User: What chemical problem does this site pose for a nanobody? The target is the snaclec GPIB-binding protein subunit beta from Bothrops jararaca.

Target sequence: DCPSDWSPYGGHCYKLFKQRMNWADAENLCAQQRKESHLVSFHSSEEVDFLVLLTFPILGPDLYWTGLSNIWNGCSFEWSDGTKVNYNAWASESECVASKTTDNQWWSFPCTRLQYFVCEFQA

Starting nanobody: EVQLVESGGGLVQPGRSLTLSCAASGFTFSTYLTGWYRQAPGKQRELVAAILRSVNNYADSVKGRFTISRDNAKNSIYLQMNSLRPEDTALYYCAAWDKESNEEYWGQGTQVTVSS

Reply: The site mixes grease with charge. A helical stretch of the target displays hydrophobic F50, V52, L53, L54, F56 and P57 beside acidic E46 and D49, so a binder has to cover nonpolar surface without stranding a carboxylate away from water or a partner.

In the starting binder, CDR2 residues L52, V55 and N57 lie along this stretch, and R53 forms a salt bridge with target D49. Binder L33 and W97 meet target F56, while framework Y37 and L47 meet target P57. Numbering is sequential along each chain, not an antibody scheme. All structures and outcomes here are computed, with each change judged by how a model rates the predicted interface, not by measurement.

User: With the starting design as the reference, what do L52->F and K99->P do?

Reply: The modelled interaction stays about the same, so the reference stands. Binder L52 rests against target D49, V52 and L53, while K99 in CDR3 only grazes target D103. The variant cannot be placed reliably, leaving its contacts uncertain.

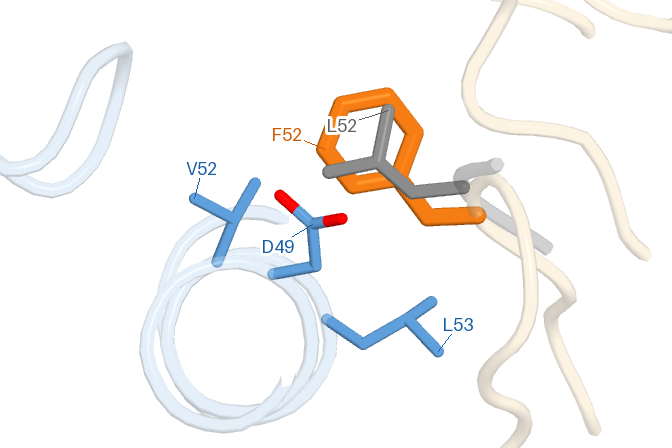
L52->F beside target D49, V52 and L53, with the old side chain gray, the new one orange and target residues blue. The close-ups each come from a single predicted structure, whose polar contacts are dashed; the discussion ignores those that don't recur across predictions.

User: What about N57->T with W97->F?

Reply: The predicted interaction gets weaker. Binder N57 contacts target F50 and L53, and W97 in CDR3 contacts target F56 and T102. Both replacements have less reach, but with no dependable pose, neither can be singled out.

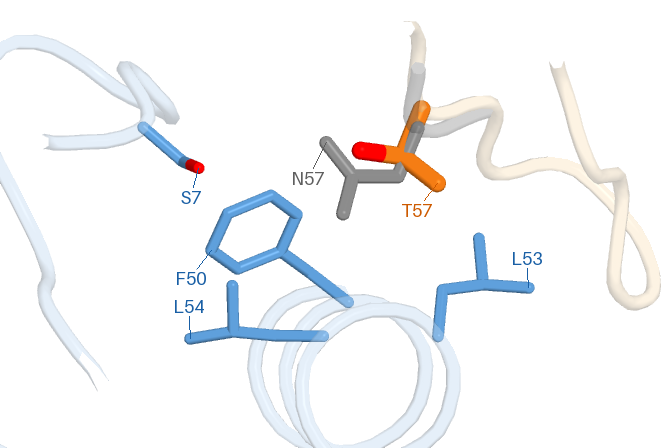
N57->T near target S7, F50, L53 and L54.

User: And L33->Y with L52->Y?

Reply: This pair weakens the modelled interaction. Binder L33, in CDR1, lies against target L53 and F56, and binder L52 also meets target L53. Two larger, hydroxyl-bearing rings might crowd that shared surface, though their placement is unresolved.

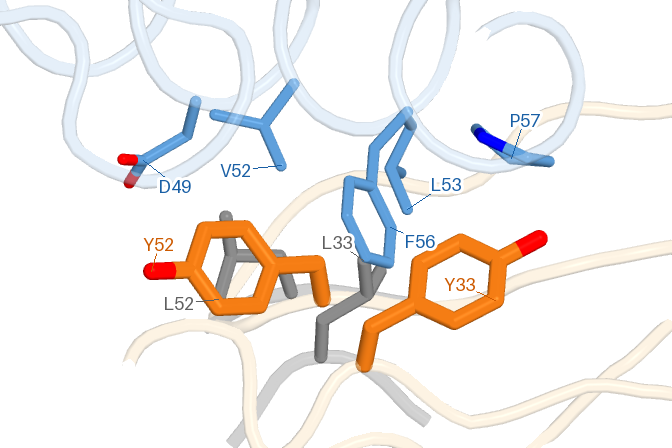
L52->Y and L33->Y with target D49, V52, L53, F56 and P57.

User: What happens with N57->L alone?

Reply: The modelled interaction gets slightly stronger, and this becomes the reference. Leucine keeps the asparagine's contacts with target F50 and L53 and adds L54, while binder K99 picks up target T102. A hydrocarbon side chain plausibly suits this oily patch better than an amide, which gives up hydrogen bonds to water when buried.

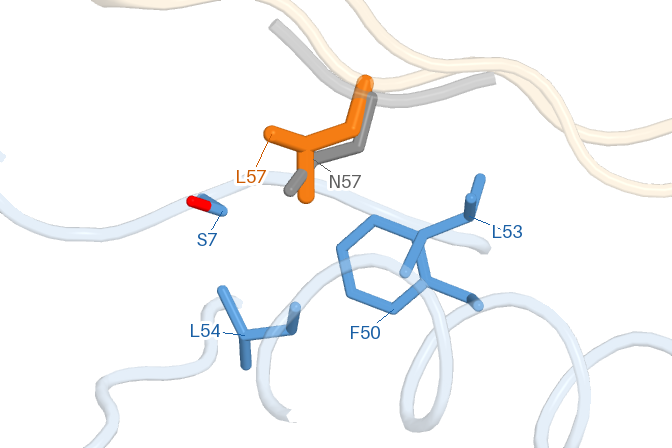
N57->L among target S7, F50, L53 and L54.

User: How does L57->H fare at the same position?

Reply: It gives a weaker predicted interaction, so leucine stays. No trustworthy pose shows what becomes of the contacts with target F50, L53 and L54. Still, polar histidine and asparagine both trail leucine, suggesting a preference for nonpolar character here.

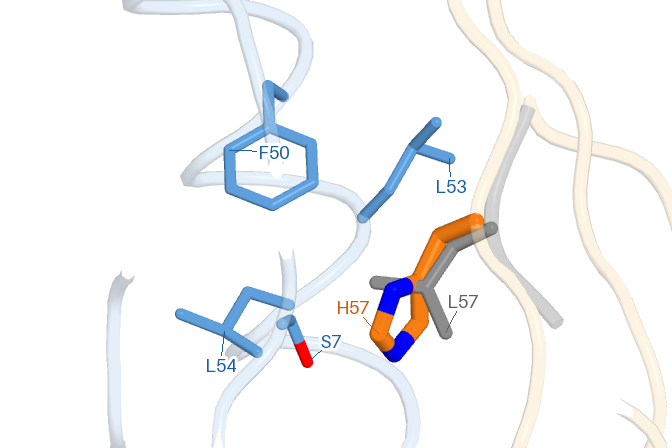
L57->H among target S7, F50, L53 and L54.

User: What comes of L52->F with N56->I?

Reply: The modelled interaction is essentially unchanged, and neither change is kept. Binder F52 covers target D49, V52 and L53 as leucine does, and CDR2 position 56 only skims target F50 and L53 with either side chain. Elsewhere, binder V55 gains target F50 and binder D60 gains target S4 and D5, while binder L47 leaves target P57.

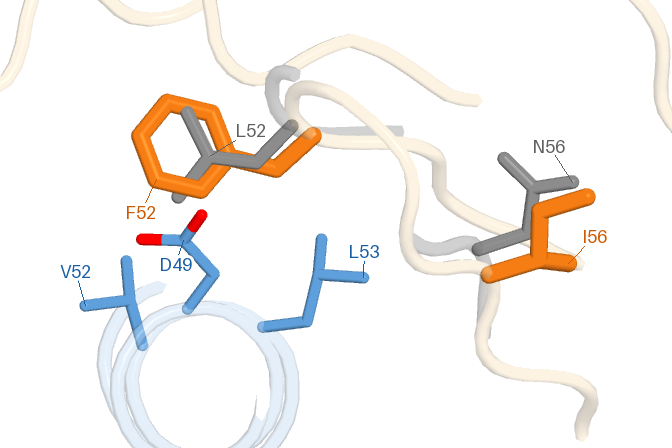
The L52->F and N56->I variant, with target D49, V52 and L53.

User: And L52->R together with V55->L?

Reply: The interaction comes out weaker in the prediction. In the reference, binder L52 meets target D49, V52 and L53, and binder V55 meets target Y9, D49 and L53. Arginine could in principle pair with the aspartate, but it would also bring charge onto nonpolar surface, and leucine needs more room than valine. Without a reliable pose, both explanations remain guesses.

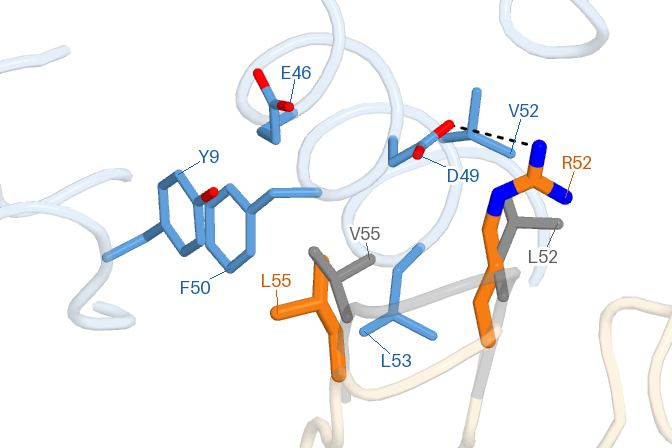
V55->L and L52->R with target Y9, E46, D49, F50, V52 and L53.

User: What does a round with V55->P and N56->T give?

Reply: A weaker modelled interaction. Binder V55 sits against target Y9, D49 and L53, whereas N56 is peripheral. Proline restricts the backbone and removes its amide hydrogen, so it may distort CDR2, but the new geometry is uncertain and threonine could contribute.

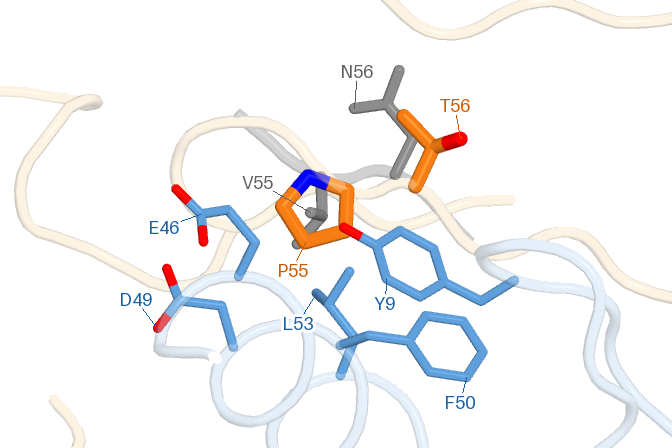
V55->P and N56->T near target Y9, E46, D49, F50 and L53.

User: How about R53->K, V55->A and N56->T?

Reply: Together they weaken the predicted interaction. Lysine preserves the salt bridge to target D49, but alanine gives up valine's contacts and merely brushes target F50 and L53, as position 56 does before and after. Binder L57 also loses target F50 and L54, and binder K99 loses target T102. Looser packing across CDR2 is a likely cause, though no single change is isolated.

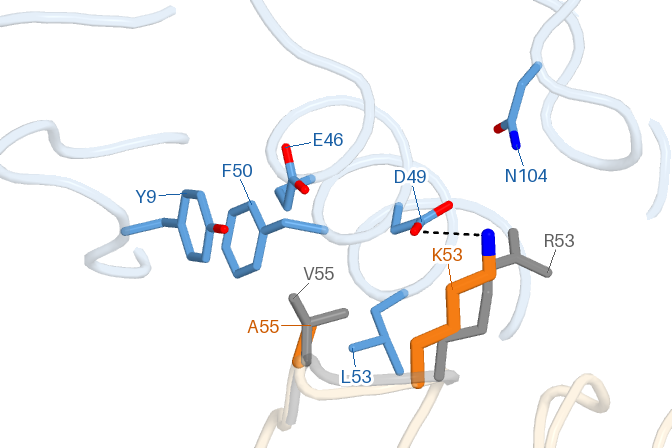
V55->A and R53->K with target Y9, E46, D49, F50, L53 and N104.

User: What about L33->I, W97->L and K99->T?

Reply: The modelled interaction gets stronger, and all three enter the reference alongside L57. Binder I33 keeps target L53 and F56 but drops V52. In CDR3, position 97 shifts from target F56 to P57, while T99 retains target T102 and adds F56.

Farther off, binder V55 gains target E46 and F50, framework K63 reaches target P8, and binder L47 leaves target P57. The smaller CDR3 side chains may let the binder settle better along the helix, but the credit belongs to the set.

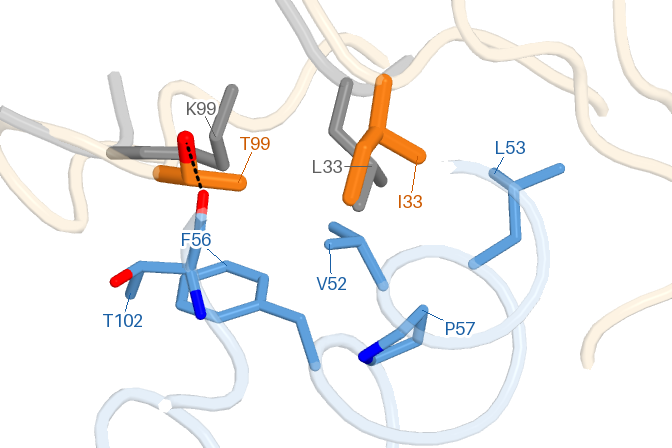
L33->I and K99->T with target V52, L53, F56, P57 and T102.

User: From there, what do L52->F, V55->P and N102->L do?

Reply: They make the predicted interaction far weaker. Binder V55 now spans target Y9, E46, D49, F50 and L53, next to binder L52 on the helix, while N102 in CDR3 meets target P61. The variant has no credible pose. Proline again looks suspect, since F52 is tolerated in earlier rounds.

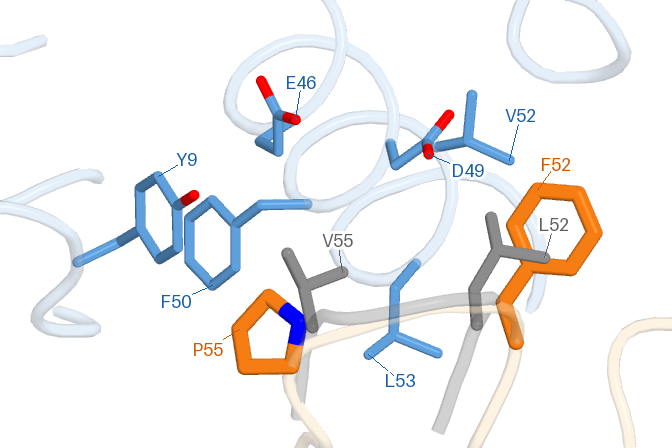
V55->P and L52->F with target Y9, E46, D49, F50, V52 and L53.

User: And A50->W with R53->K?

Reply: The modelled interaction weakens. At binder position 50 in CDR2, tryptophan makes only glancing contact with target L53, just like alanine, and lysine keeps the salt bridge to target D49. However, binder V55 loses target E46 and binder L57 loses target L54. The added bulk may disturb its neighbours, although lysine's part cannot be separated.

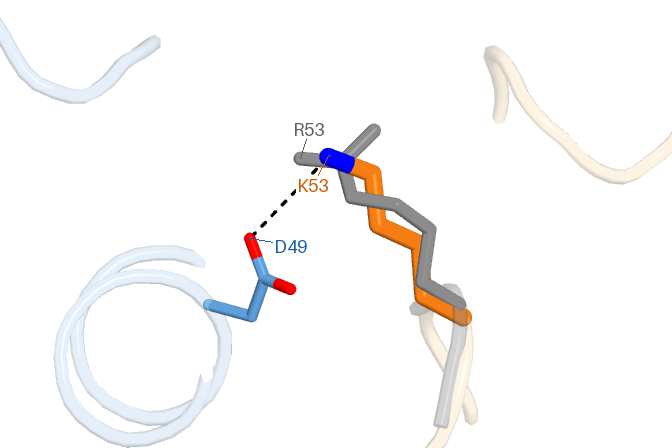
R53->K beside target D49.

User: What follows from F29->L, L52->F and R53->K?

Reply: Predicted strength holds about level, and the reference stays. Binder position 29 in CDR1 has no lasting target contact either way, F52 keeps leucine's partners, and K53 still pairs with target D49. Binder A50 gains target L53, while binder V55 and K63 lose target E46 and P8, respectively. Lysine thus appears tolerable in this combination.

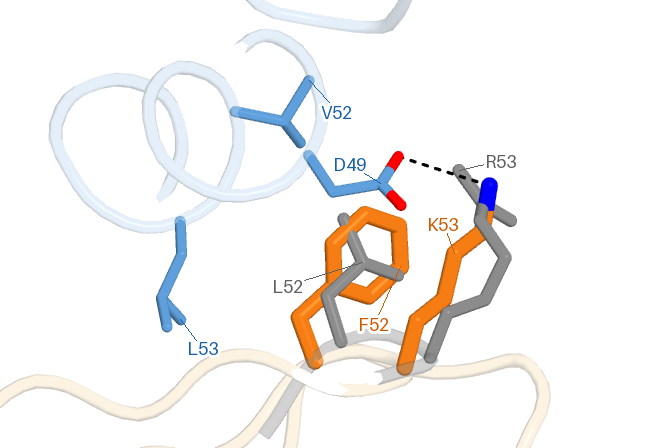
L52->F and R53->K against target D49, V52 and L53.

User: What about N56->I, N102->L and E103->A?

Reply: There is little change in the modelled interaction, so none is carried forward. Binder L102 adds target F56 to its P61 contact, position 56 stays marginal, and position 103 in CDR3 stays off the interface. Binder Y37 gains target P57, but binder V55 loses target F50 and binder D60 loses its hydrogen bond to the target D5 backbone. The gains and losses may cancel.

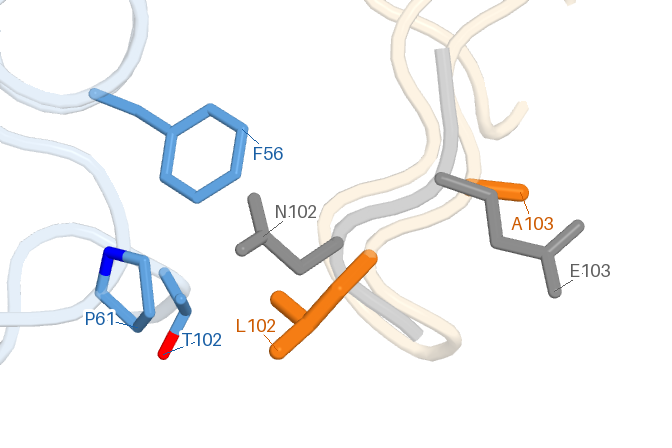
N102->L and E103->A with target F56, P61 and T102.

User: How do L52->F and V55->P fare as a pair?

Reply: The computed interaction is far weaker. The reference's contacts around target D49 and L53 give way to no reliable arrangement. This shows that N102->L is not needed for a large drop. Every variant with P55 so far loses ground, which points toward a backbone that CDR2 accommodates poorly.

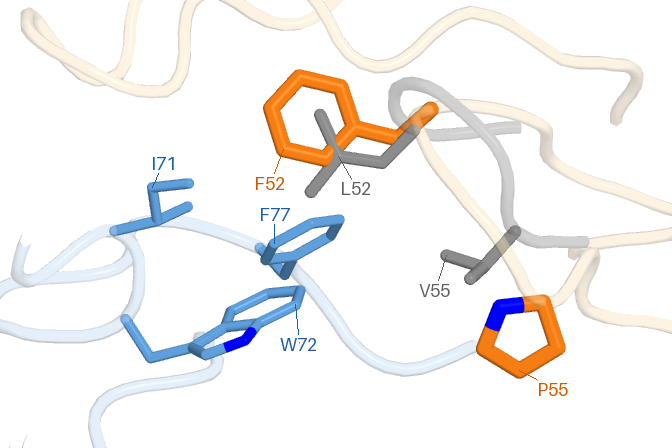
L52->F and V55->P, with the old binder laid onto the new pose, near target I71, W72 and F77.

User: What does S54->N do alone?

Reply: It leaves the modelled interaction about where it is, and serine stays. This CDR2 residue only grazes target E46, and asparagine finds no stable partner. Binder V55 loses target E46 and L53, and binder K63 loses target P8. In apparent compensation, binder A50 meets target L53, binder R53 lies against target D49, and binder D60 hydrogen-bonds to target S4.

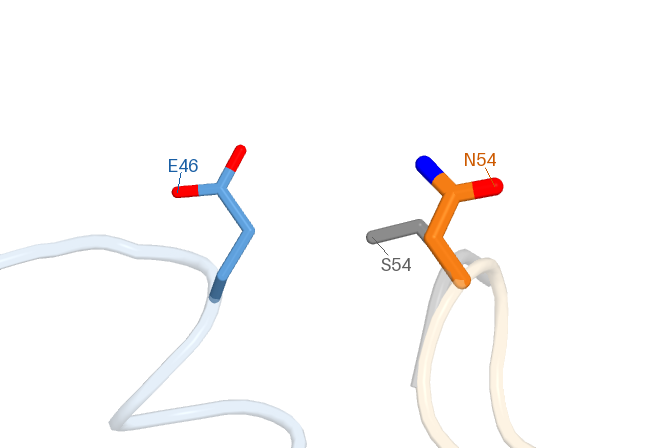
S54->N near target E46.

User: And V55->A, T99->I and N102->G?

Reply: The predicted interaction is about as strong as before, so the reference remains. Binder A55 retains only target D49 and F50, I99 keeps target F56 but not T102, and G102 trades target P61 for a faint touch on F56. Framework hydrogen bonds to the target D5 and W6 backbone disappear. Possibly offsetting this, binder D60 escapes the like charge of target D5 and bonds to S4, and binder R53 adds packing against target D49.

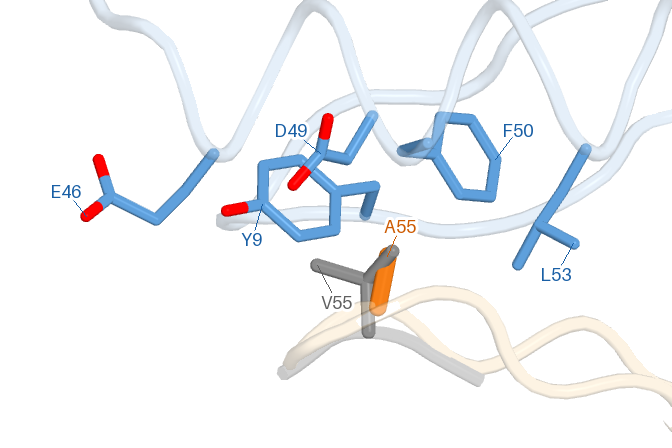
V55->A with target Y9, E46, D49, F50 and L53.

User: What happens with L52->F and T99->I?

Reply: The modelled interaction gets stronger, making this the reference. Binder F52 keeps target D49, V52 and L53, while I99 holds target F56 and exchanges T102 for V52. Binder R53 adds packing against target D49, and binder V55 loses target E46. Both new side chains meet target V52, so they may form a more continuous nonpolar cover. Each also appears in neutral rounds, and neither earns the credit alone.

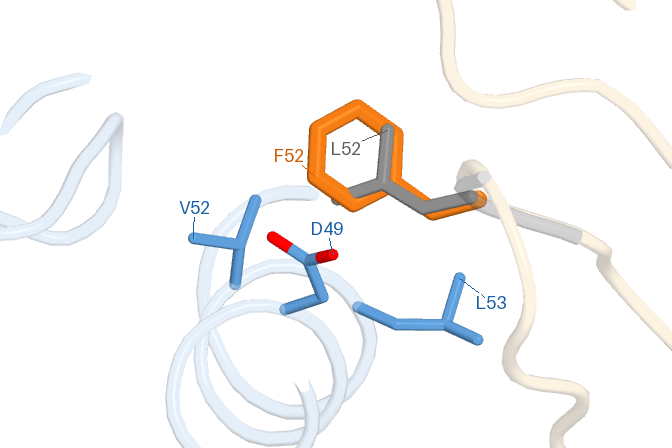
L52->F against target D49, V52 and L53.

User: Which design comes out best overall?

Reply: The one carrying L33->I, L52->F, N57->L, W97->L and K99->I relative to the start. Its modelled interaction is far stronger than the starting design's, although the interface is predicted with only moderate confidence and real binding is unknown.

Final sequence: EVQLVESGGGLVQPGRSLTLSCAASGFTFSTYITGWYRQAPGKQRELVAAIFRSVNLYADSVKGRFTISRDNAKNSIYLQMNSLRPEDTALYYCAALDIESNEEYWGQGTQVTVSS

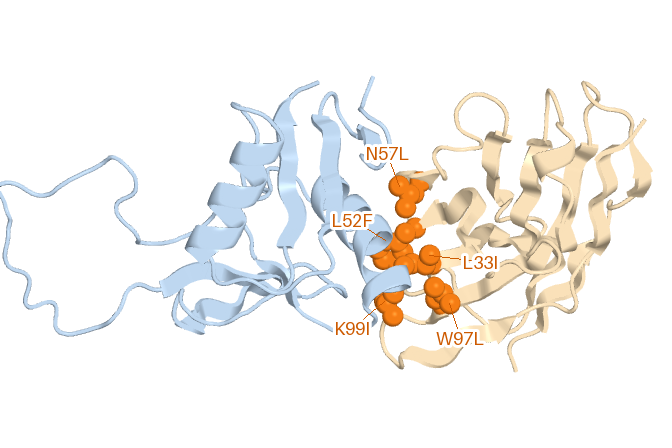
The whole final complex, with the target pale blue, the binder pale orange and side chains that differ from the start as orange spheres.

User: So what does this target want from a binder?

Reply: The predictions favor nonpolar cover along the helix, with a positive charge beside target D49. In the binder's CDR2, that means leucine at 57 over target F50, L53 and L54, the only gain traced to a single change, and a slight one. It also means phenylalanine or leucine at 52, compact valine at 55 near target Y9, and arginine at 53 for the salt bridge. Alanine at 55 and lysine at 53 are tolerated in some combinations, with no evident advantage.

Around target V52, F56 and P57, the predictions favor branched aliphatic side chains at binder 33, 97 and 99, on evidence from combined changes. Binder N102 and framework D60 and K63 line the edges, while changes at binder 29, 54, 56 and 103 show no benefit.

They argue most against proline at binder 55, and also against histidine at 57. Paired tyrosines at 33 and 52, arginine at 52 with leucine at 55, threonine at 57 with phenylalanine at 97, and tryptophan at 50 with lysine at 53 all weaken the modelled interaction, so the favored approach is to match nonpolar side chains to the available space rather than simply add bulk.